# Fitting a minibinder to a molybdopterin-dependent oxidoreductase-like protein

The binder covers a surface centred on an exposed target loop, where asparagine and histidine sit beside a hydrophobic run of leucine and valines, followed by arginine and lysine. The target is a molybdopterin-dependent oxidoreductase-like protein from Bacteroidota, possibly a single domain of it. All structures and outcomes here are computed rather than measured.

Target sequence: MKYLILFVVLSYSHVVIAQHDVKPTDYFLIEGKVKKPFTFKLEDASAYNSITFDSIVVYNHLVVRKSVLKDVKGILLKDLITKTSFDIIDPKPLSEYYITCIASDGYKVVFSWNEIFNSAIGKQLIVITEANGEKAISSAQRIAIISAADIATGRRYVHGLQKIIIGRVQ

Starting binder, 81 residues: MFNEADKKLLKEILKIAAEAAAAADGNKEQMLSLMPIQAFEAAKELGVPDETYEEVLKEVLRERGVSEEEIEKEMNDDDYQ

Structure prediction before any mutation:
Amino acid sequence: MKYLILFVVLSYSHVVIAQHDVKPTDYFLIEGKVKKPFTFKLEDASAYNSITFDSIVVYNHLVVRKSVLKDVKGILLKDLITKTSFDIIDPKPLSEYYITCIASDGYKVVFSWNEIFNSAIGKQLIVITEANGEKAISSAQRIAIISAADIATGRRYVHGLQKIIIGRVQ
Amino acid sequence: MFNEADKKLLKEILKIAAEAAAAADGNKEQMLSLMPIQAFEAAKELGVPDETYEEVLKEVLRERGVSEEEIEKEMNDDDYQ
Repeated sequence: MKYLILFVVLSYSHVVIAQHDVKPTDYFLIEGKVKKPFTFKLEDASAYNSITFDSIVVYNHLVVRKSVLKDVKGILLKDLITKTSFDIIDPKPLSEYYITCIASDGYKVVFSWNEIFNSAIGKQLIVITEANGEKAISSAQRIAIISAADIATGRRYVHGLQKIIIGRVQ
Repeated sequence: MFNEADKKLLKEILKIAAEAAAAADGNKEQMLSLMPIQAFEAAKELGVPDETYEEVLKEVLRERGVSEEEIEKEMNDDDYQ
């Protein structure tokens, strides 16, 4: 009885910690209304320019601190999206475009073209390559994105990113 | 919390944000989604420690009728996958 109760408590604690895991990814595809789809592979991360943050606080939707990412390095998501060469003839419709980021478990977040390319948010929207003294390629997390300029940063902190779909409002 | 006046001011700001975010129909889900974001800049300017912010947030949620079980669930949610 006593050891069964202790086992259940320890198992509950372990399950609570593990239930936030998503299947990690080593690459993601950018596709949709683009001339040329692009695949980003985490193994190629060192070929890209990166930006740094001393720290990024992960806040949930209540703006409660959940964690802190220290010594963060990342590739700007906009630099990867530009590899796809948008399928447009006229630049005016770009304000109607949106970018849907889809995790391996189906979790989705949306950015507008203007957020990524025409605002301060896009200057701090990264694919994480290093955090907390660990390179992403060597971590359990592997590919993740975060929009560091968000207030509740957890809402668009996407683990296991697998696909980005570029679309246009109809 | 160090300064009781700042704590009281934070509470009033959160109460105002909760009332505005809940709208006329008392929309609890909208309140939970918007009130903290709307109060963030004021909370940042006051320099209130995390534990004081969380304490005051829970007080406001209780006063709005959110159950302790739901408060705990919302506070512990990481939001990301």

Every change is to the binder. Each mutant is built on and compared with the baseline, the best design so far.

## Glu74→Ser, Gln81→Trp

Should this mutant bind worse than the baseline?

Prediction: Yes, worse. Ser74, in helix 4, loses glutamate's hydrogen bond to target His61, perhaps for lack of reach. Terminal Trp81 packs on target Val58, Lys66 and Tyr157 but gives up a backbone hydrogen bond with His159.

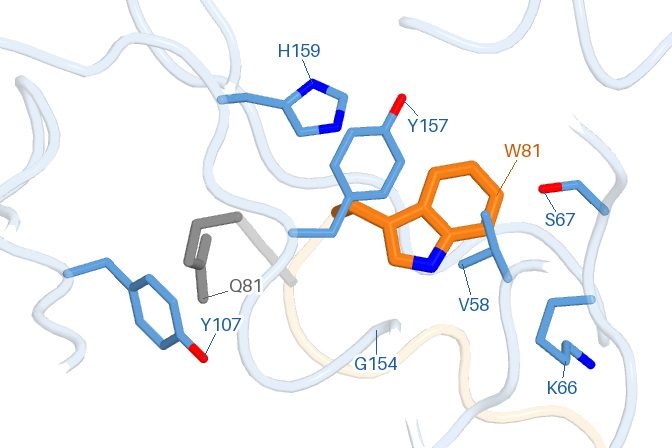
Gln81→Trp near target Val58, Lys66 and Tyr157, with the old side chain gray, the new one orange and target residues blue. Throughout, dashed lines are the polar contacts of just the one model drawn; only those that persist from model to model count as bonds in the text.

## Asp79→Asn, Tyr80→Gln

Do these changes make the association less stable?

Prediction: No, more stable, and both join the baseline. In the binder's tail, Asn79 still touches target Asn60 and His61. Gln80 leaves target Val58 but hydrogen-bonds to His159, suggesting that an amide suits this spot.

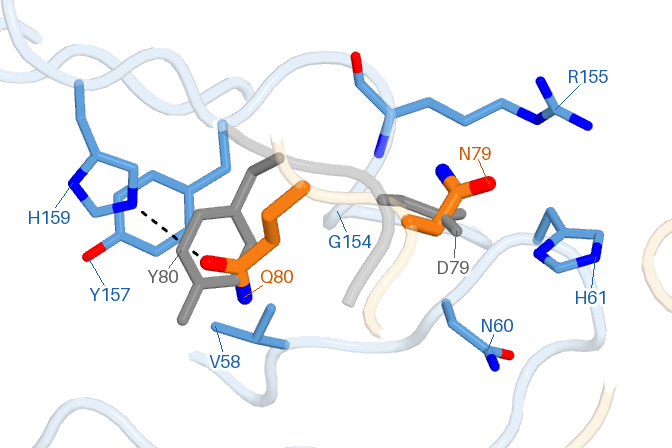
Asp79→Asn and Tyr80→Gln with target Asn60, His61 and His159.

## Tyr53→Val, Asn79→Ser

Would this pair likely compromise the binder's hold?

Prediction: Yes, severely. Tyr53, in helix 3, hydrogen-bonds to the backbone of target Leu62 and packs on Val63; the shorter valine does neither. Ser79 also loses the hydrogen bond to target His61, so either change could be responsible.

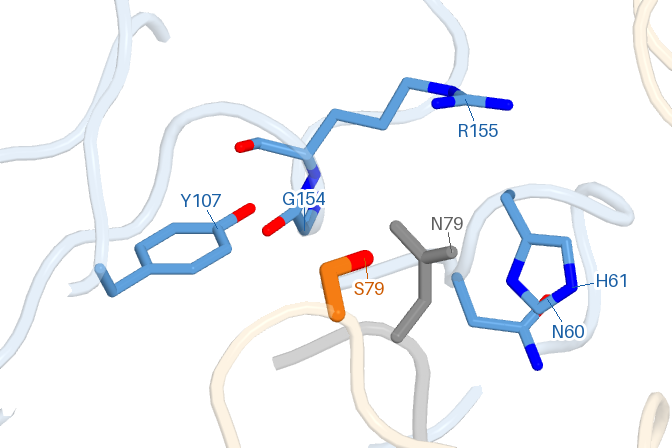
Asn79→Ser beside target Asn60 and His61.

## Pro36→Leu, Glu54→Asp, Asn76→His, Gln80→Met

Should we expect weaker binding from this mutant?

Prediction: Yes, far weaker, with no reliable binding arrangement. In the baseline, Pro36 in helix 2 rests on target Leu62 and Val63, Glu54 meets Val64, and Gln80 bonds to His159, while Asn76 only grazes Lys66. The damage cannot be assigned to one change.

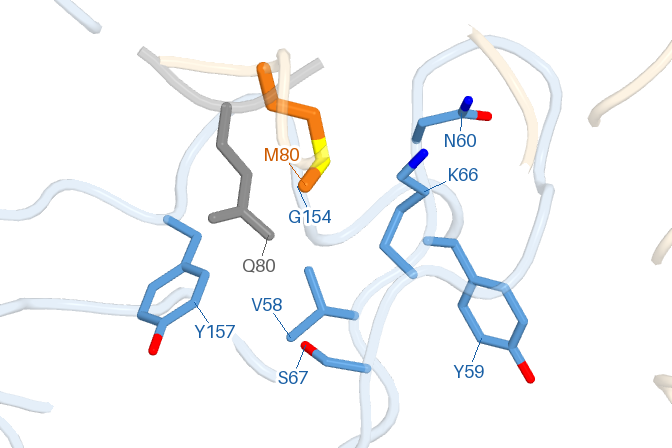
Gln80→Met near target Val58 and Tyr157.

## Leu32→Tyr, Tyr53→Glu

Does this pair destabilize the association?

Prediction: Yes, greatly, and the binder's placement becomes uncertain. Glu53 puts a charge where an aromatic ring covers target Val63, plausibly a poor match. Tyr32 adds bulk in helix 2, where leucine just brushes target His61 and Leu62.

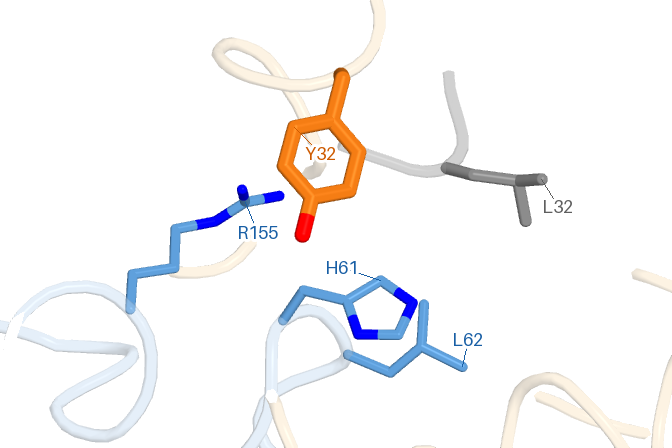
Leu32→Tyr, overlaid on the baseline's pose, near target His61 and Leu62.

## Glu54→Asp, Asp78→Tyr

Would these changes likely loosen the hold?

Prediction: Yes. Tyr78 gains packing on target Lys66 and a hydrogen bond to Ser67. However, Asp54, one carbon shorter than glutamate, hardly reaches target Val64, and binder Met75 leaves Leu62. The lost hydrophobic packing may outweigh the tail's gains.

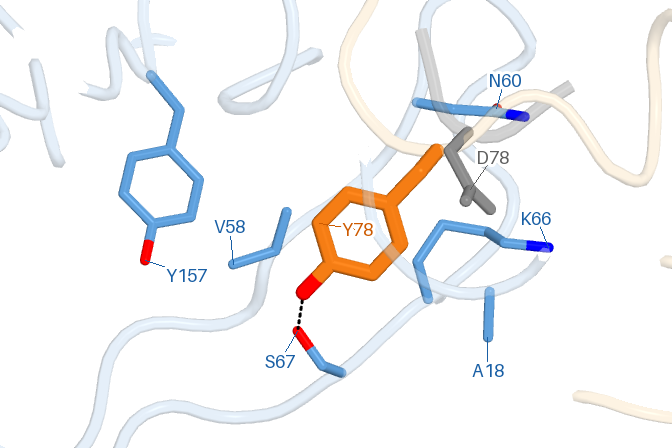
Asp78→Tyr beside target Lys66 and Ser67.

## Glu74→His, Asp77→Gln

Should this mutant bind less well than the baseline?

Prediction: No, better, so it becomes the baseline. His74 preserves the hydrogen bond to target His61, and both new residues keep backbone bonds to Asn60. Binder Asn79 gains packing on target Gly154 and Arg155, while Gln81 loses contacts. The contacts do not clearly explain the improvement.

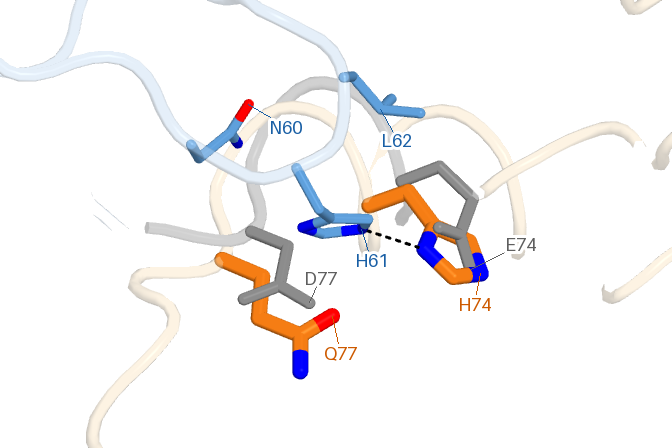
Glu74→His and Asp77→Gln with target Asn60, His61 and Leu62.

## Phe40→Tyr, Gln77→Asn

Is the association less stable with these changes?

Prediction: Yes, less stable. Tyr40, in helix 2, keeps target Val63 and Ile151 but loses Tyr59; its hydroxyl may suit this hydrophobic patch poorly. Asn77 retains glutamine's contacts, though binder Asn79 loses its bond to the backbone of target His61.

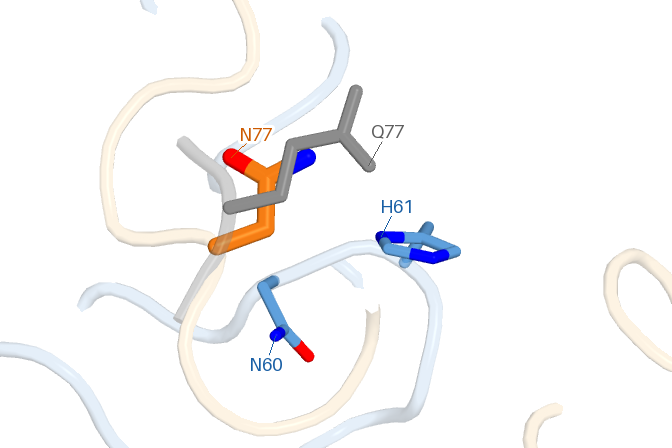
Gln77→Asn beside target Asn60 and His61.

## His74→Tyr, Gln81→Ser

Is this pair likely to weaken the hold?

Prediction: Yes. Tyr74 still packs on target Leu62 but, like serine earlier, misses the hydrogen bond to His61, which may be the cost. Position 81 makes little contact before or after.

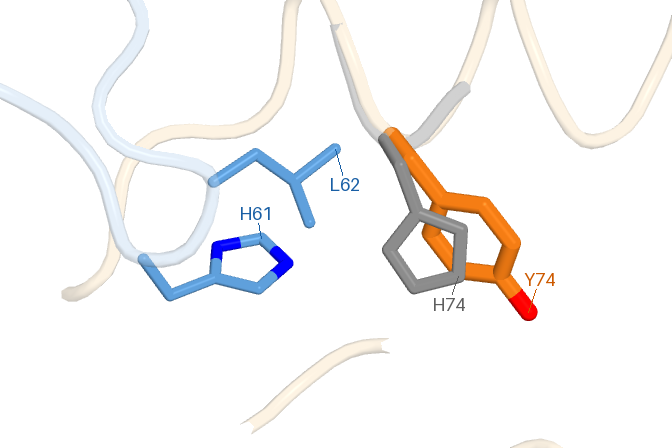
His74→Tyr with target His61 and Leu62.

## Pro36→Gln, Ile37→Leu

Should binding be worse for this mutant?

Prediction: Yes, much worse. Leu37 keeps target Ile151, but polar Gln36 only skims Leu62 and Val63, where proline packs. Binder Tyr53 and Leu57 also lose their contacts with Leu62, suggesting a wider disturbance.

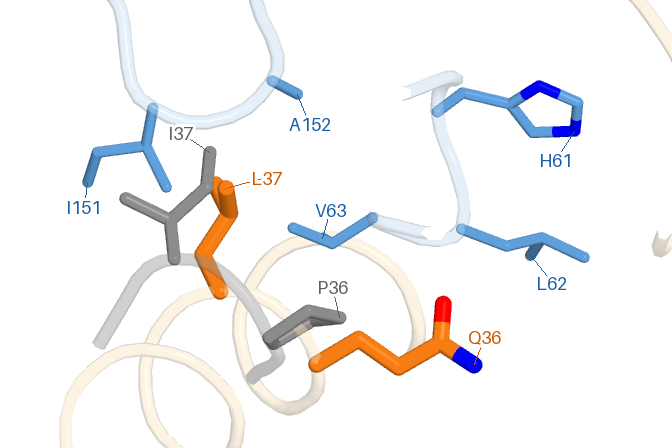
Pro36→Gln and Ile37→Leu near target Leu62, Val63 and Ile151.

## Pro36→Leu, Met75→Leu

Do these changes reduce the stability of the complex?

Prediction: Yes, sharply. Leu36 keeps target Leu62 but loses Val63, and Leu75 stays on Val64. The binder shifts, and its His74 loses hydrogen bonds to target Asn60 and His61. Proline's compact ring may matter more than hydrophobicity alone.

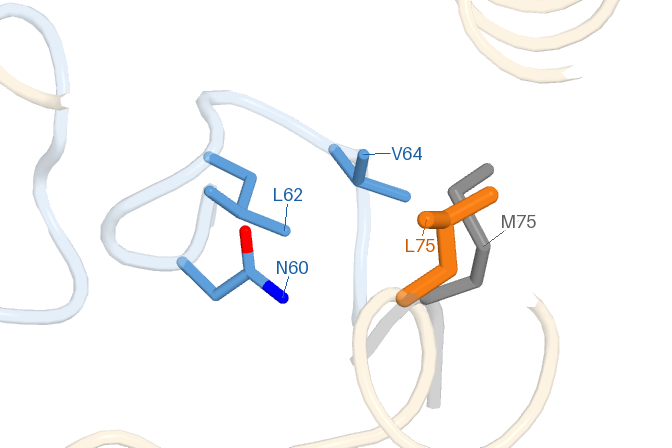
Met75→Leu near target Asn60, Leu62 and Val64, with the old binder laid onto the new pose.

## Asp50→Lys, Leu57→Met

Would this mutant likely have a poorer hold?

Prediction: Yes, far poorer. Lys50, in helix 3, replaces a salt bridge to target Arg65 with a like charge, which probably repels it. Met57 also loses most of leucine's contact with target Leu62.

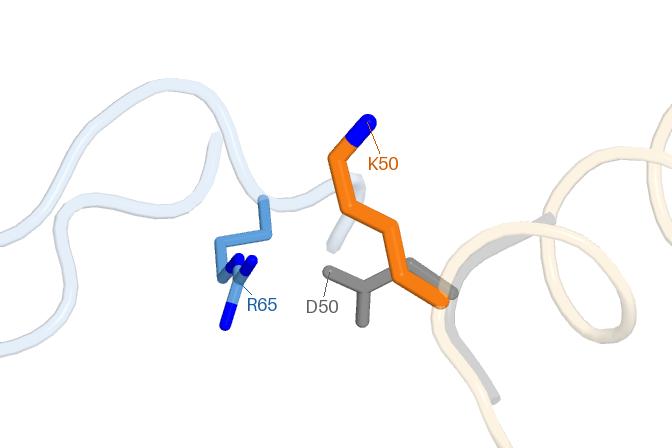
Asp50→Lys beside target Arg65.

## Glu54→Val, Asn76→Ala

Should this mutant bind worse than the baseline?

Prediction: No, about the same, and the baseline stays. Val54 still packs on target Val64, so the charge seems dispensable. Ala76 keeps the hydrogen bond to target Lys66, which uses the binder's backbone.

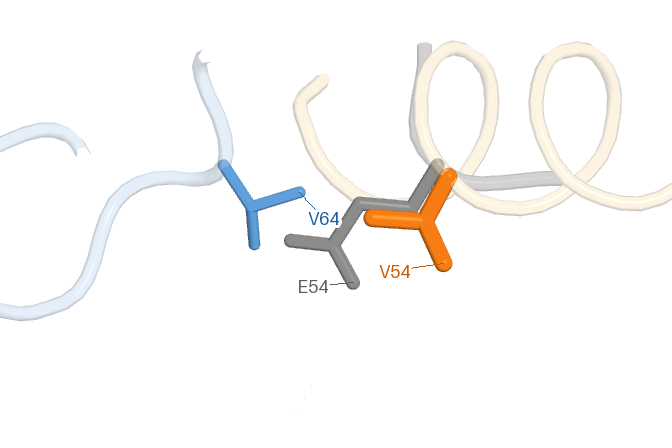
Glu54→Val beside target Val64.

## Asp50→Gln, Glu59→Ile, Gln77→Asp, Asn79→Glu

Do these four changes make the association less stable?

Prediction: No, more stable, and all four enter the baseline. Gln50 trades the salt bridge for a hydrogen bond to the backbone of target Val63, while still packing on Arg65. The longer Glu79 adds packing on target Asn60 and His61 and another hydrogen bond to His61. Asp77 keeps the same contacts, and position 59 has no steady ones before or after. No single change can take the credit.

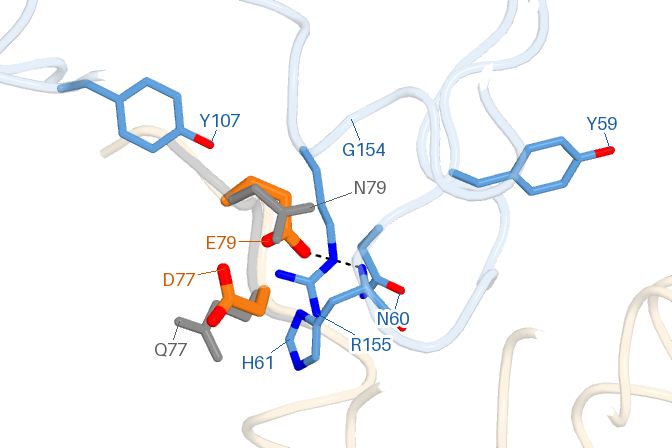
Asn79→Glu and Gln77→Asp with target Asn60, His61 and Gly154.

## Phe40→Val, Gln81→His

Would this pair likely compromise the hold?

Prediction: Yes, badly. Val40 keeps target Val63 but loses Tyr59 and Ile151, apparently too small to span them. His81 gains hydrogen bonds to target Tyr107 and His159, which do not rescue the mutant.

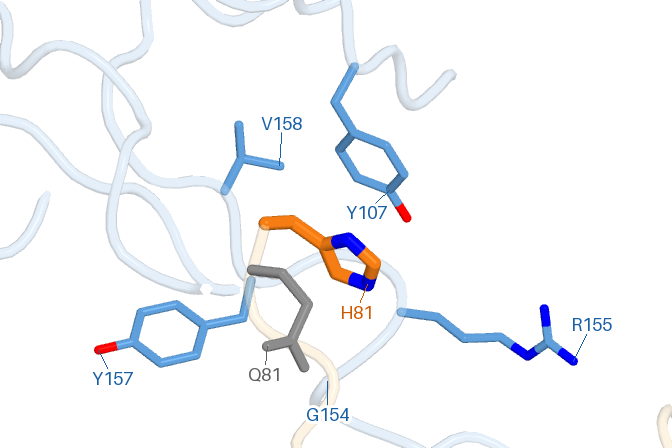
Gln81→His near target Tyr107 and Tyr157, with the old binder laid onto the new pose.

## Leu32→Met, Glu54→Phe, Leu57→Lys, Asn76→Glu

Should we expect this mutant to bind more weakly?

Prediction: Yes, far more weakly, and no dependable complex emerges. The baseline has both leucines on target Leu62, Glu54 on Val64 and Asn76 near Lys66. A charge at 57 or a bulky ring at 54 could disrupt this packing, but neither is tested alone.

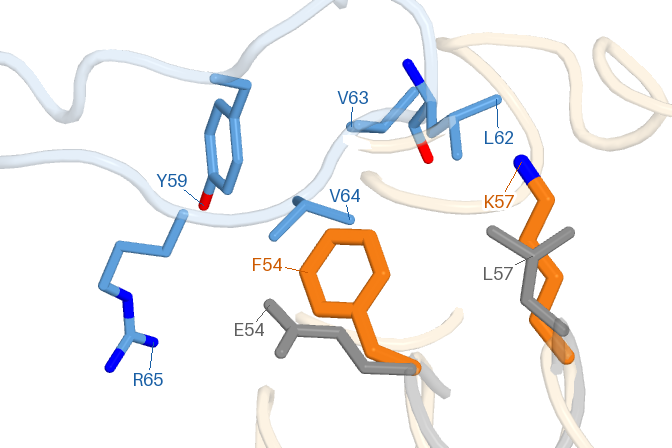
Glu54→Phe and Leu57→Lys, overlaid on the baseline's pose, near target Leu62 and Val64.

## Gln50→Trp, Glu79→Tyr

Does this pair make the complex less stable?

Prediction: Yes, much less. Trp50 packs on target Arg65 but loses the bond to Val63's backbone. Tyr79 abandons target His61 for Val58 and Tyr157. Aromatic packing seems a poor exchange for these hydrogen bonds.

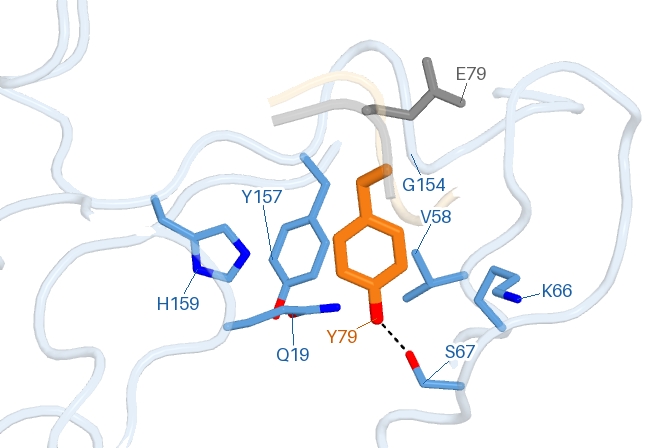
Glu79→Tyr near target Val58, Gly154 and Tyr157.

## What this target wants

The best design carries Asp50→Gln, Glu59→Ile, Glu74→His, Asp79→Glu and Tyr80→Gln, with position 77 back at aspartate. It is predicted to bind far better than the start, with a confidently modelled interface.

Final binder: MFNEADKKLLKEILKIAAEAAAAADGNKEQMLSLMPIQAFEAAKELGVPQETYEEVLKIVLRERGVSEEEIEKHMNDDEQQ

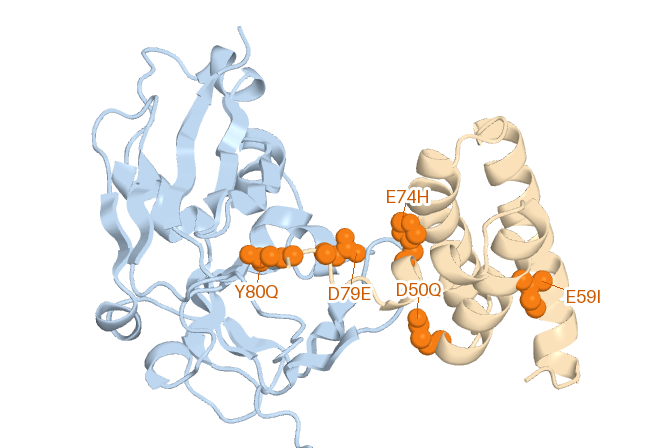
The final complex, with the target pale blue, the binder pale orange and side chains that differ from the start as orange spheres.

Because changes come in groups, preferences at single positions are inferences. The predictions favor close packing around target Leu62, Val63 and Val64: compact Pro36, leucines at 32 and 57, Met75, and glutamate or valine at 54. They favor large rings at two binder positions, with Phe40 spanning target Tyr59, Val63 and Ile151, and Tyr53 bonding to Leu62's backbone.

Around this core they favor polar partners: histidine at 74 and glutamate at 79 for target His61, glutamine at 80 near His159, and glutamine or aspartate at 50 beside Arg65. Binder positions 74, 75 and 77 meet target Asn60 through their backbones.

The predictions disfavor replacing Pro36, shrinking Phe40 or Tyr53, placing positive charge beside target Arg65, and giving up hydrogen bonds to target His61. Extra tail contacts do not appear to make up for lost packing in the core.